# A minibinder for a Sporomusaceae exonuclease domain-containing protein

An isoleucine in the target's N-terminal loop offers a binder both a backbone to pair with and a hydrophobic side chain to cover. The target is an exonuclease domain-containing protein from Sporomusaceae, and its partner is a 68-residue minibinder. All structures here are modelled, so every binding effect is a prediction rather than a measurement.

Target: MNSRSTNSRTQPVISQTFTAIDFETANHQRNSACQLGIVVVENGNIVDTQSWLIKPPSTTFTFTDIHGITYEVVKNQPSFQELWPTIQPYIGNQILAAHNATFDISVLRAVLSHYRLPAPEFQVIDSLAVARRIWPCLPNHKLNTVANHLNFQFQHHDAANDARACAEIILQAAKEVAASF

Starting binder: MTKEQLERILELARDFAAEQKAKGAKPVVKFPYDKDNPEKPILVAVMGVKKEDIKRFNREINAILDEN

Computed backbone of the complex, before any changes:
Amino acid sequence: MNSRSTNSRTQPVISQTFTAIDFETANHQRNSACQLGIVVVENGNIVDTQSWLIKPPSTTFTFTDIHGITYEVVKNQPSFQELWPTIQPYIGNQILAAHNATFDISVLRAVLSHYRLPAPEFQVIDSLAVARRIWPCLPNHKLNTVANHLNFQFQHHDAANDARACAEIILQAAKEVAASF
Amino acid sequence: MTKEQLERILELARDFAAEQKAKGAKPVVKFPYDKDNPEKPILVAVMGVKKEDIKRFNREINAILDEN
Repeated sequence: MNSRSTNSRTQPVISQTFTAIDFETANHQRNSACQLGIVVVENGNIVDTQSWLIKPPSTTFTFTDIHGITYEVVKNQPSFQELWPTIQPYIGNQILAAHNATFDISVLRAVLSHYRLPAPEFQVIDSLAVARRIWPCLPNHKLNTVANHLNFQFQHHDAANDARACAEIILQAAKEVAASF
Repeated sequence: MTKEQLERILELARDFAAEQKAKGAKPVVKFPYDKDNPEKPILVAVMGVKKEDIKRFNREINAILDEN
């Protein structure tokens, strides 16, 4: 019997203050994070953008054709364990946003579990779920489809750019809900 | 979500907006509800409110949703 975790529950509340995240993974293993992008939004303004290449636990790369990252690019980069003290302040006790957030949260949890690092508390906004609610008539709600609807141009499959697109989706959705009635 | 949960969340949202206004904030708290589609996920836009109060509001809404 499976129980849902209570420390990462997706929230129905959208706001103009949050941290957007995006992971790229080397392969199908959830702990195979090879890049993390973060965009910090405060009161509707992007105030910080960070990106880290990450040496994953395995040398196997099966998604290079999507994100361009190879083992050679990351073999001398720090592991997630080595980066965690730098990354944790952006995540712990924050409101996180991600597009299809179940995926990014599963990656975060798997990589923390792999290195036996304690998972911090955070709240989660899923920009995919938000977009489905706000713009239901789009042909799909993939990140690039929603970004194109908002006339936001970005280079997809780069973790920092994808995190920024997620942030813009949440910001526009908040404005439209607030203005609509 | 049940109709009873929705009514409690609407009341909670109204009380939260009044609380924030009494603290000197100028909150925007909006809760679009579609009576014809009660199963749709709810969304509440919250602006002009401090991060810690947003996080508390999120927890209070989820507490109501988790009662069933």

The binder's second strand runs alongside that isoleucine, target I14, while its second helix lies across target V13, I95 and Q123. Residues belong to the binder unless marked as the target's. Each mutant is made from and compared with the incumbent, the best design so far.

## The paired strand and its neighbouring helix

Problem: How do I to E at position 42, V to K at 46, E to R at 52 and F to L at 57 affect recognition of the target?

Solution: Predicted recognition suffers greatly, and no reliable pose emerges. In the incumbent, I42 covers target P12, while V46 and F57 cover target V13. Charges probably suit this nonpolar surface poorly, though no mutation is isolated.

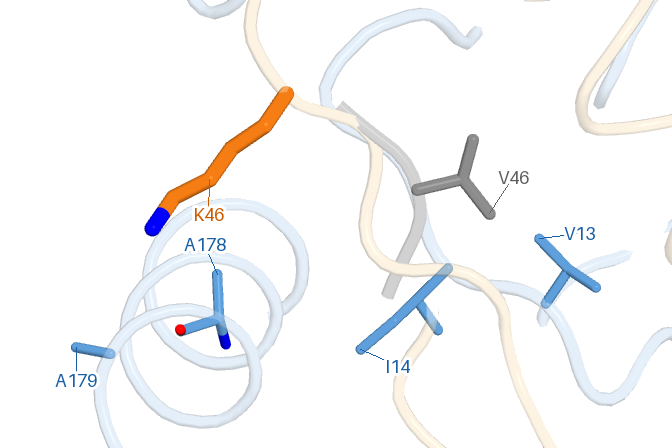
V to K at position 46, overlaid on the incumbent's pose, with the old side chain gray, the new orange, and target V13, I14, A178 and A179 blue. These views use one predicted model apiece and draw its polar contacts as dashes; a bond that most other predictions lack is treated as absent in the text.

Problem: Do E to D at position 39, K to A at 40, A to V at 45 and I to V at 61 undermine what the incumbent does well?

Solution: Yes, severely: the model cannot place the binder with confidence. A45 originally meets target V177, and I61 meets target P12. A side chain branching near the backbone may fit position 45 badly.

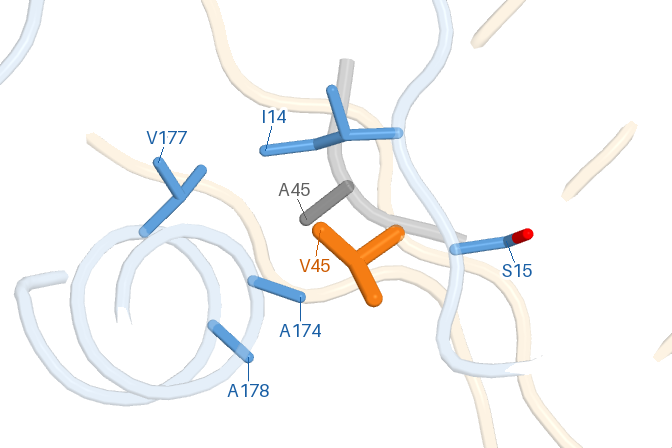
A to V at position 45, overlaid near target I14, A174 and V177.

Problem: Does K to M at position 55 leave affinity intact?

Solution: Predicted affinity actually rises sharply, and this mutant becomes the incumbent. Methionine gives up a hydrogen bond to the target's N93 backbone but lies against target N93 and Q94 as well as I95 and Q123. This patch apparently prefers a flexible, uncharged chain.

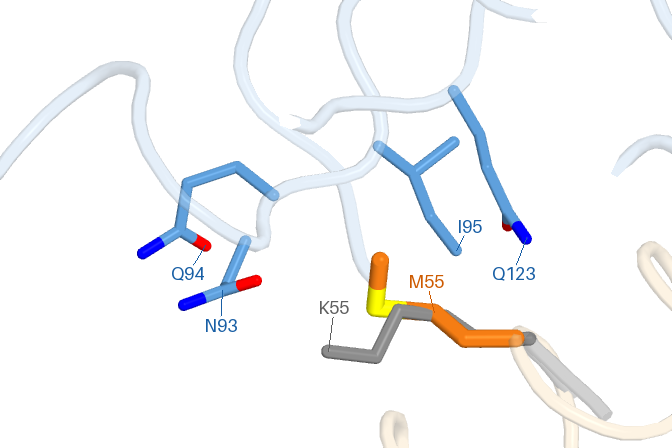
K to M at position 55, with target N93, Q94, I95 and Q123.

Problem: What do V to I at position 28 and V to E at 44 do to recognition?

Solution: Modelled recognition suffers badly, leaving the pose uncertain. V44 pairs with the backbone of target P12 and I14 and touches target V13. Burying a charge there could be costly, although position 28, near target A178, may contribute.

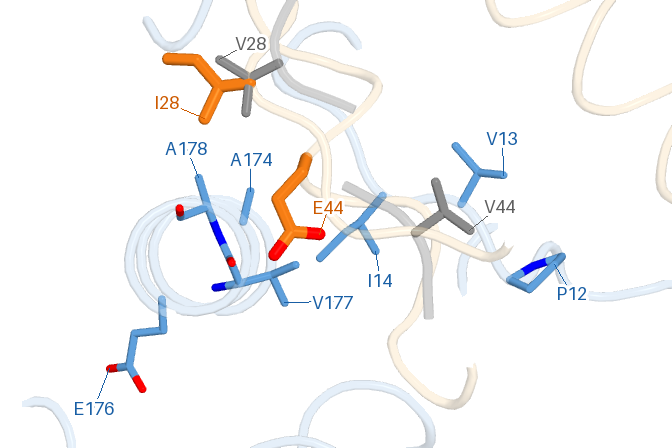
V to I at position 28 and V to E at 44, overlaid near target V13 and A178.

## The flanks of the interface

Problem: Do K to F at position 30 and N to D at 62 undermine the incumbent?

Solution: Yes, predicted binding weakens. D62 forms a salt bridge with target R9, but position 30 loses target V177 and I61 loses target P12. The lost packing may outweigh the charge pair.

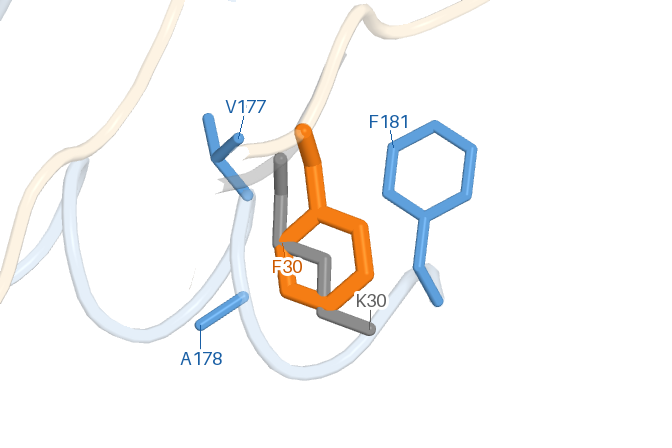
K to F at position 30, with target V177, A178 and F181.

Problem: Do P to G at position 41 and N to M at 62 preserve affinity?

Solution: Yes, computed affinity is about the same, so the incumbent stays. Glycine keeps the backbone hydrogen bond to target R133. Methionine exchanges a hydrogen bond with target Q11 for contact with target P12.

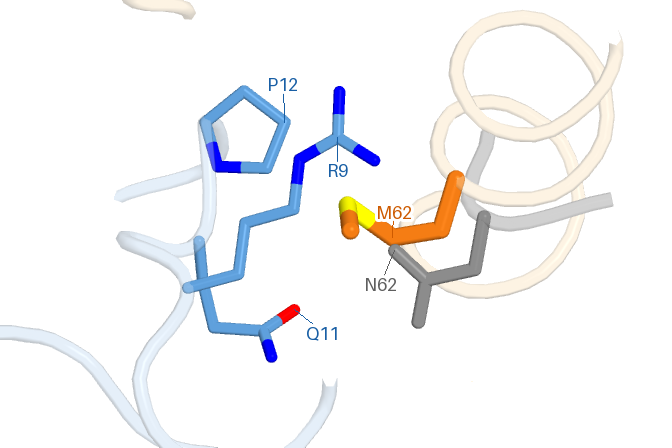
N to M at position 62, with target R9, Q11 and P12.

Problem: How does recognition respond to F to A at position 31 and N to M at 62?

Solution: Predicted recognition improves, and both mutations carry forward. M62 rests against target R9 and Q11, N58 gains a hydrogen bond to target Q11, and position 31 sheds a marginal contact with target F181. Neither mutation can be credited alone.

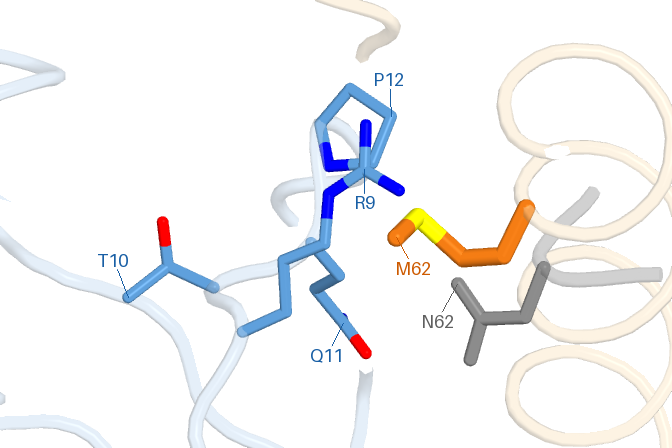
N to M at position 62, with target R9 through P12.

Problem: Do M to P at position 47, M to K at 55, N to R at 58 and M to D at 62 undermine the incumbent?

Solution: Yes, predicted binding is far poorer, with no dependable pose. Lysine reverses the earlier gain at 55. Proline may also distort the strand, and arginine may crowd target Q11 and Q123.

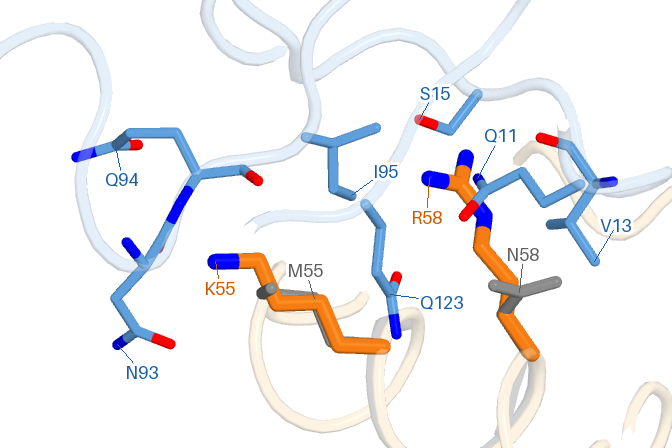
N to R at position 58 and M to K at 55, overlaid near target Q11, I95 and Q123.

Problem: Does P to G at position 41 alone leave affinity intact?

Solution: Yes, expected affinity holds, and the incumbent remains. The hydrogen bond to target R133 uses backbone, which either residue supplies.

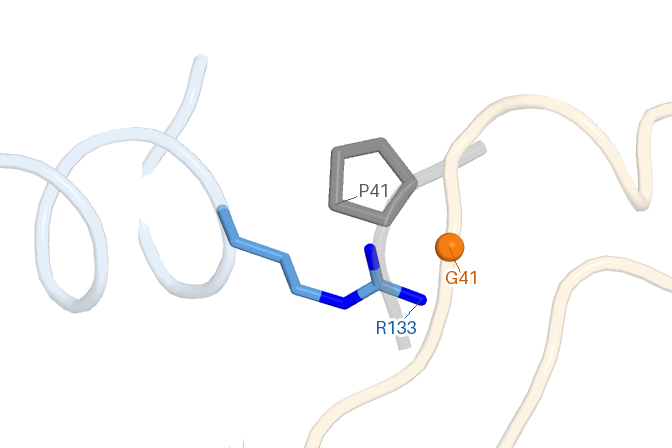
P to G at position 41, with target R133.

Problem: What is the effect of K to E at position 3 on recognition?

Solution: Modelled recognition looks essentially the same, and K3 stays. Neither residue makes lasting target contact from this spot in the first helix.

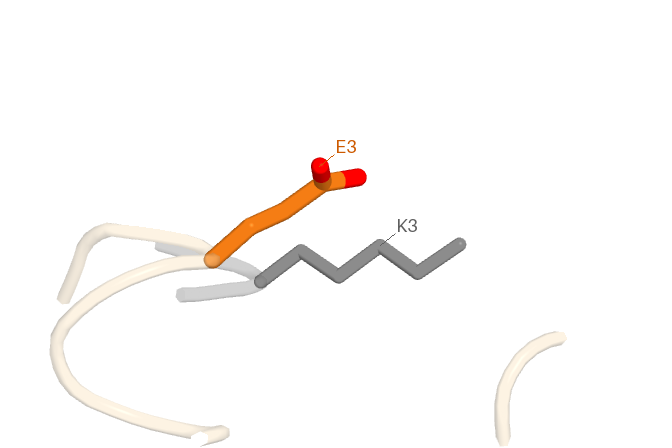
K to E at position 3, with no target residue nearby.

## The strands and helix around the target's N-terminal loop

Problem: Do K to I at position 30, I to L at 42, L to V at 43 and V to Y at 46 undermine the incumbent?

Solution: Yes, predicted binding falls steeply. V43 lacks leucine's contacts with target V130, R133 and I134, and positions 44 and 46 lose their backbone pairing with target I14. Together, the mutations seem to displace the strand.

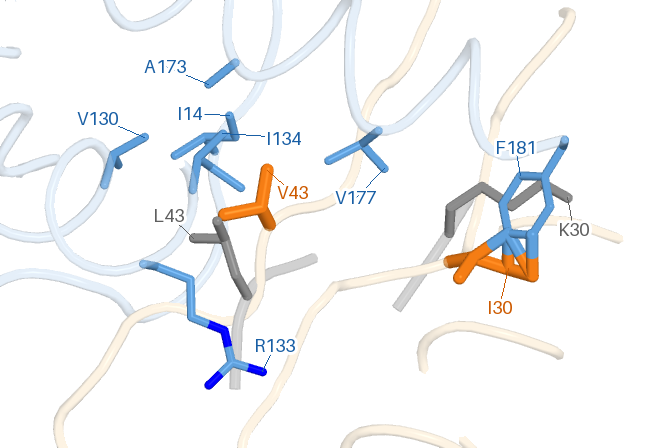
L to V at position 43 and K to I at 30, with target I14, I134, V177 and F181.

Problem: Does M to Y at position 62 leave affinity intact?

Solution: No, computed affinity drops. Tyrosine spans target R9 through P12 and hydrogen-bonds to the target's T10 backbone, while I42 loses target P12. These contacts do not clearly explain the decline.

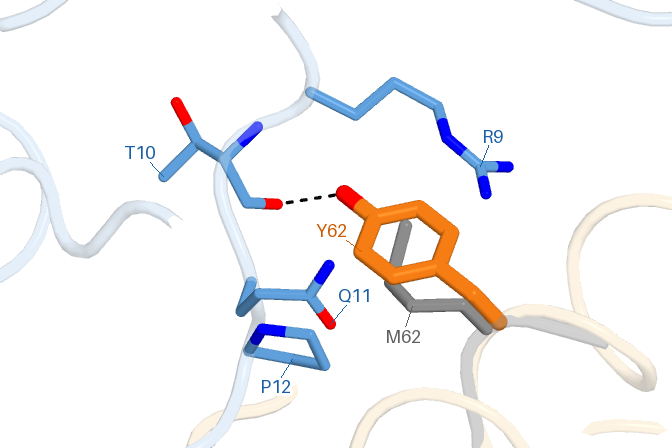
M to Y at position 62, with target R9 through P12.

Problem: How do K to P at position 35, M to L at 47, F to L at 57 and I to V at 61 affect recognition?

Solution: Predicted recognition barely changes, and none is kept. Position 35 lies off the interface, while 47, 57 and 61 still reach target Q16, V13 and P12 respectively, suggesting tolerance for nonpolar swaps.

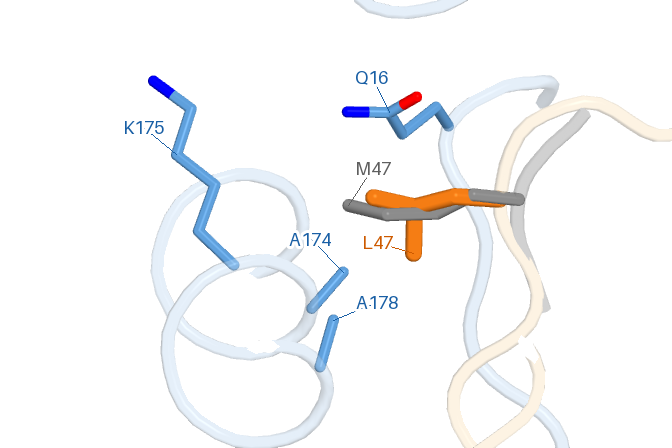
M to L at position 47, with target Q16 and A178.

Problem: Does N to L at position 58 undermine the incumbent?

Solution: Yes, predicted binding is much weaker. Leucine adds contact with target I95 but cannot make asparagine's side-chain hydrogen bonds to target Q11 and Q123. M55 also loses its backbone bond to target Q123. These glutamines appear to need a polar partner.

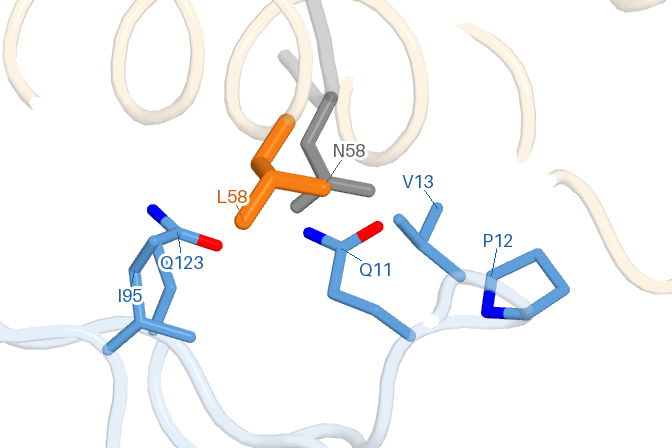
N to L at position 58, with target Q11, I95 and Q123.

## The faces toward the target's helices and strands

Problem: Do P to L at position 32, L to I at 43, A to L at 45 and L to I at 65 preserve affinity?

Solution: Modelled affinity actually increases, and all four carry forward. L45 reaches target I14, A174 and A178 in addition to V177, and I43 retains leucine's partners. L32 trades a backbone bond to target R133 for packing against it, and I65 settles against target P12. Fuller hydrophobic coverage plausibly helps, though the contributions cannot be separated.

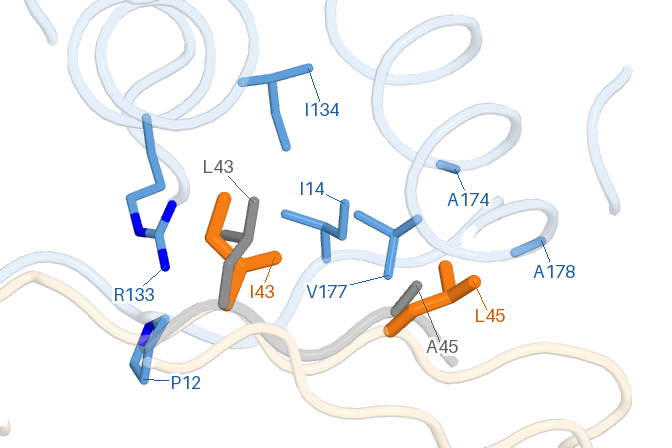
L to I at position 43 and A to L at 45, with target I14, I134, A174 and V177.

Problem: What do P to V at position 41 and I to R at 54 do to recognition?

Solution: Predicted recognition suffers heavily, with no trustworthy pose. I54 sits against target S15 and I95, where a long, charged arginine probably fits poorly. Valine's share is unknown.

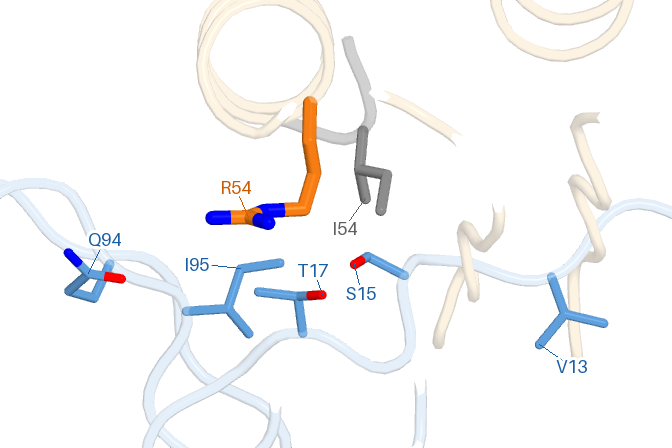
I to R at position 54, overlaid near target S15 and I95.

Problem: Do K to Y at position 30 and L to F at 45 undermine the incumbent?

Solution: Yes, expected binding weakens. Tyrosine keeps lysine's packing but loses its hydrogen bonds to the backbone of target A178 and S180. F45 gains target I134 and A173 while leaving A178. Either lost bonds or added bulk could be responsible.

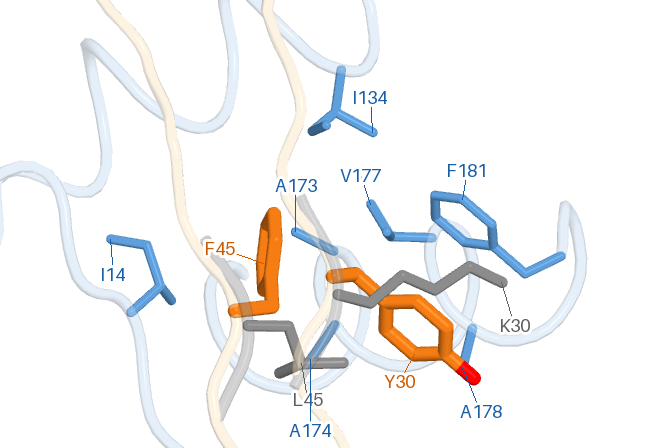
L to F at position 45 and K to Y at 30, with target I14, V177 and F181.

Problem: Do P to I at position 41, I to V at 43, L to I at 45 and F to N at 57 leave affinity intact?

Solution: No, predicted affinity drops sharply. Positions 43 and 45 leave the target's helices, and N57 loses target V13. V43 now pairs with target I14 while V46 no longer does, suggesting a slipped strand.

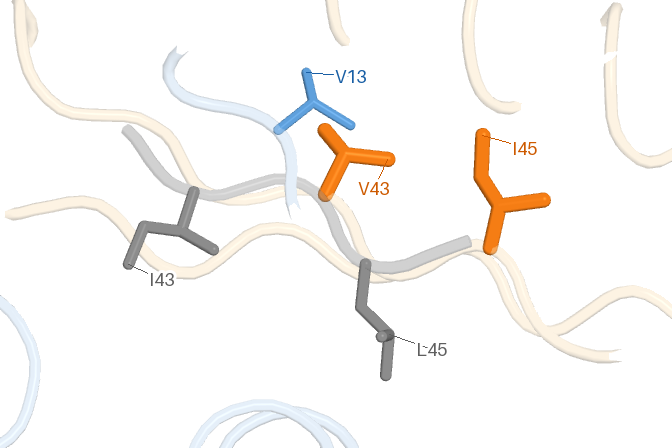
I to V at position 43 and L to I at 45 near target V13, with the incumbent overlaid on the mutant's pose.

## The whole interface

The best design carries A31, L32, I43, L45, M55, M62 and I65. It has a confidently modelled interface and is predicted to bind far better than the start.

Final binder: MTKEQLERILELARDFAAEQKAKGAKPVVKALYDKDNPEKPIIVLVMGVKKEDIMRFNREIMAIIDEN

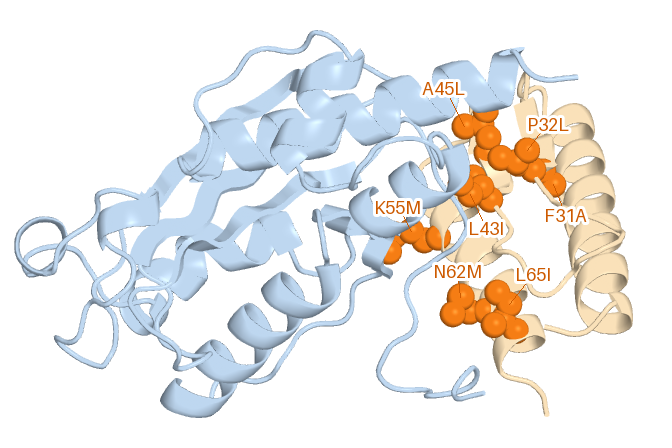
The final complex, with the target pale blue, the binder pale orange and side chains differing from the start as orange spheres.

The predictions favor a strand whose V44 and V46 pair with the target's backbone at P12 and I14. Beside them, aliphatic I43 and L45 bridge target I14 and the target's helices, with K30 bonding to the target's C-terminal backbone. On the binder's second helix, they favor nonpolar I54 and especially M55 against target I95, polar N58 beside target Q11 and Q123, and hydrophobic residues at 57 and 61 over target V13 and P12.

They disfavor lysine at 55, leucine at 58 and tyrosine at 62. Combined mutations also argue, less certainly, against charges at 42, 44, 46 and 54, aromatics at 30, valine at 43, and valine, isoleucine or phenylalanine at 45.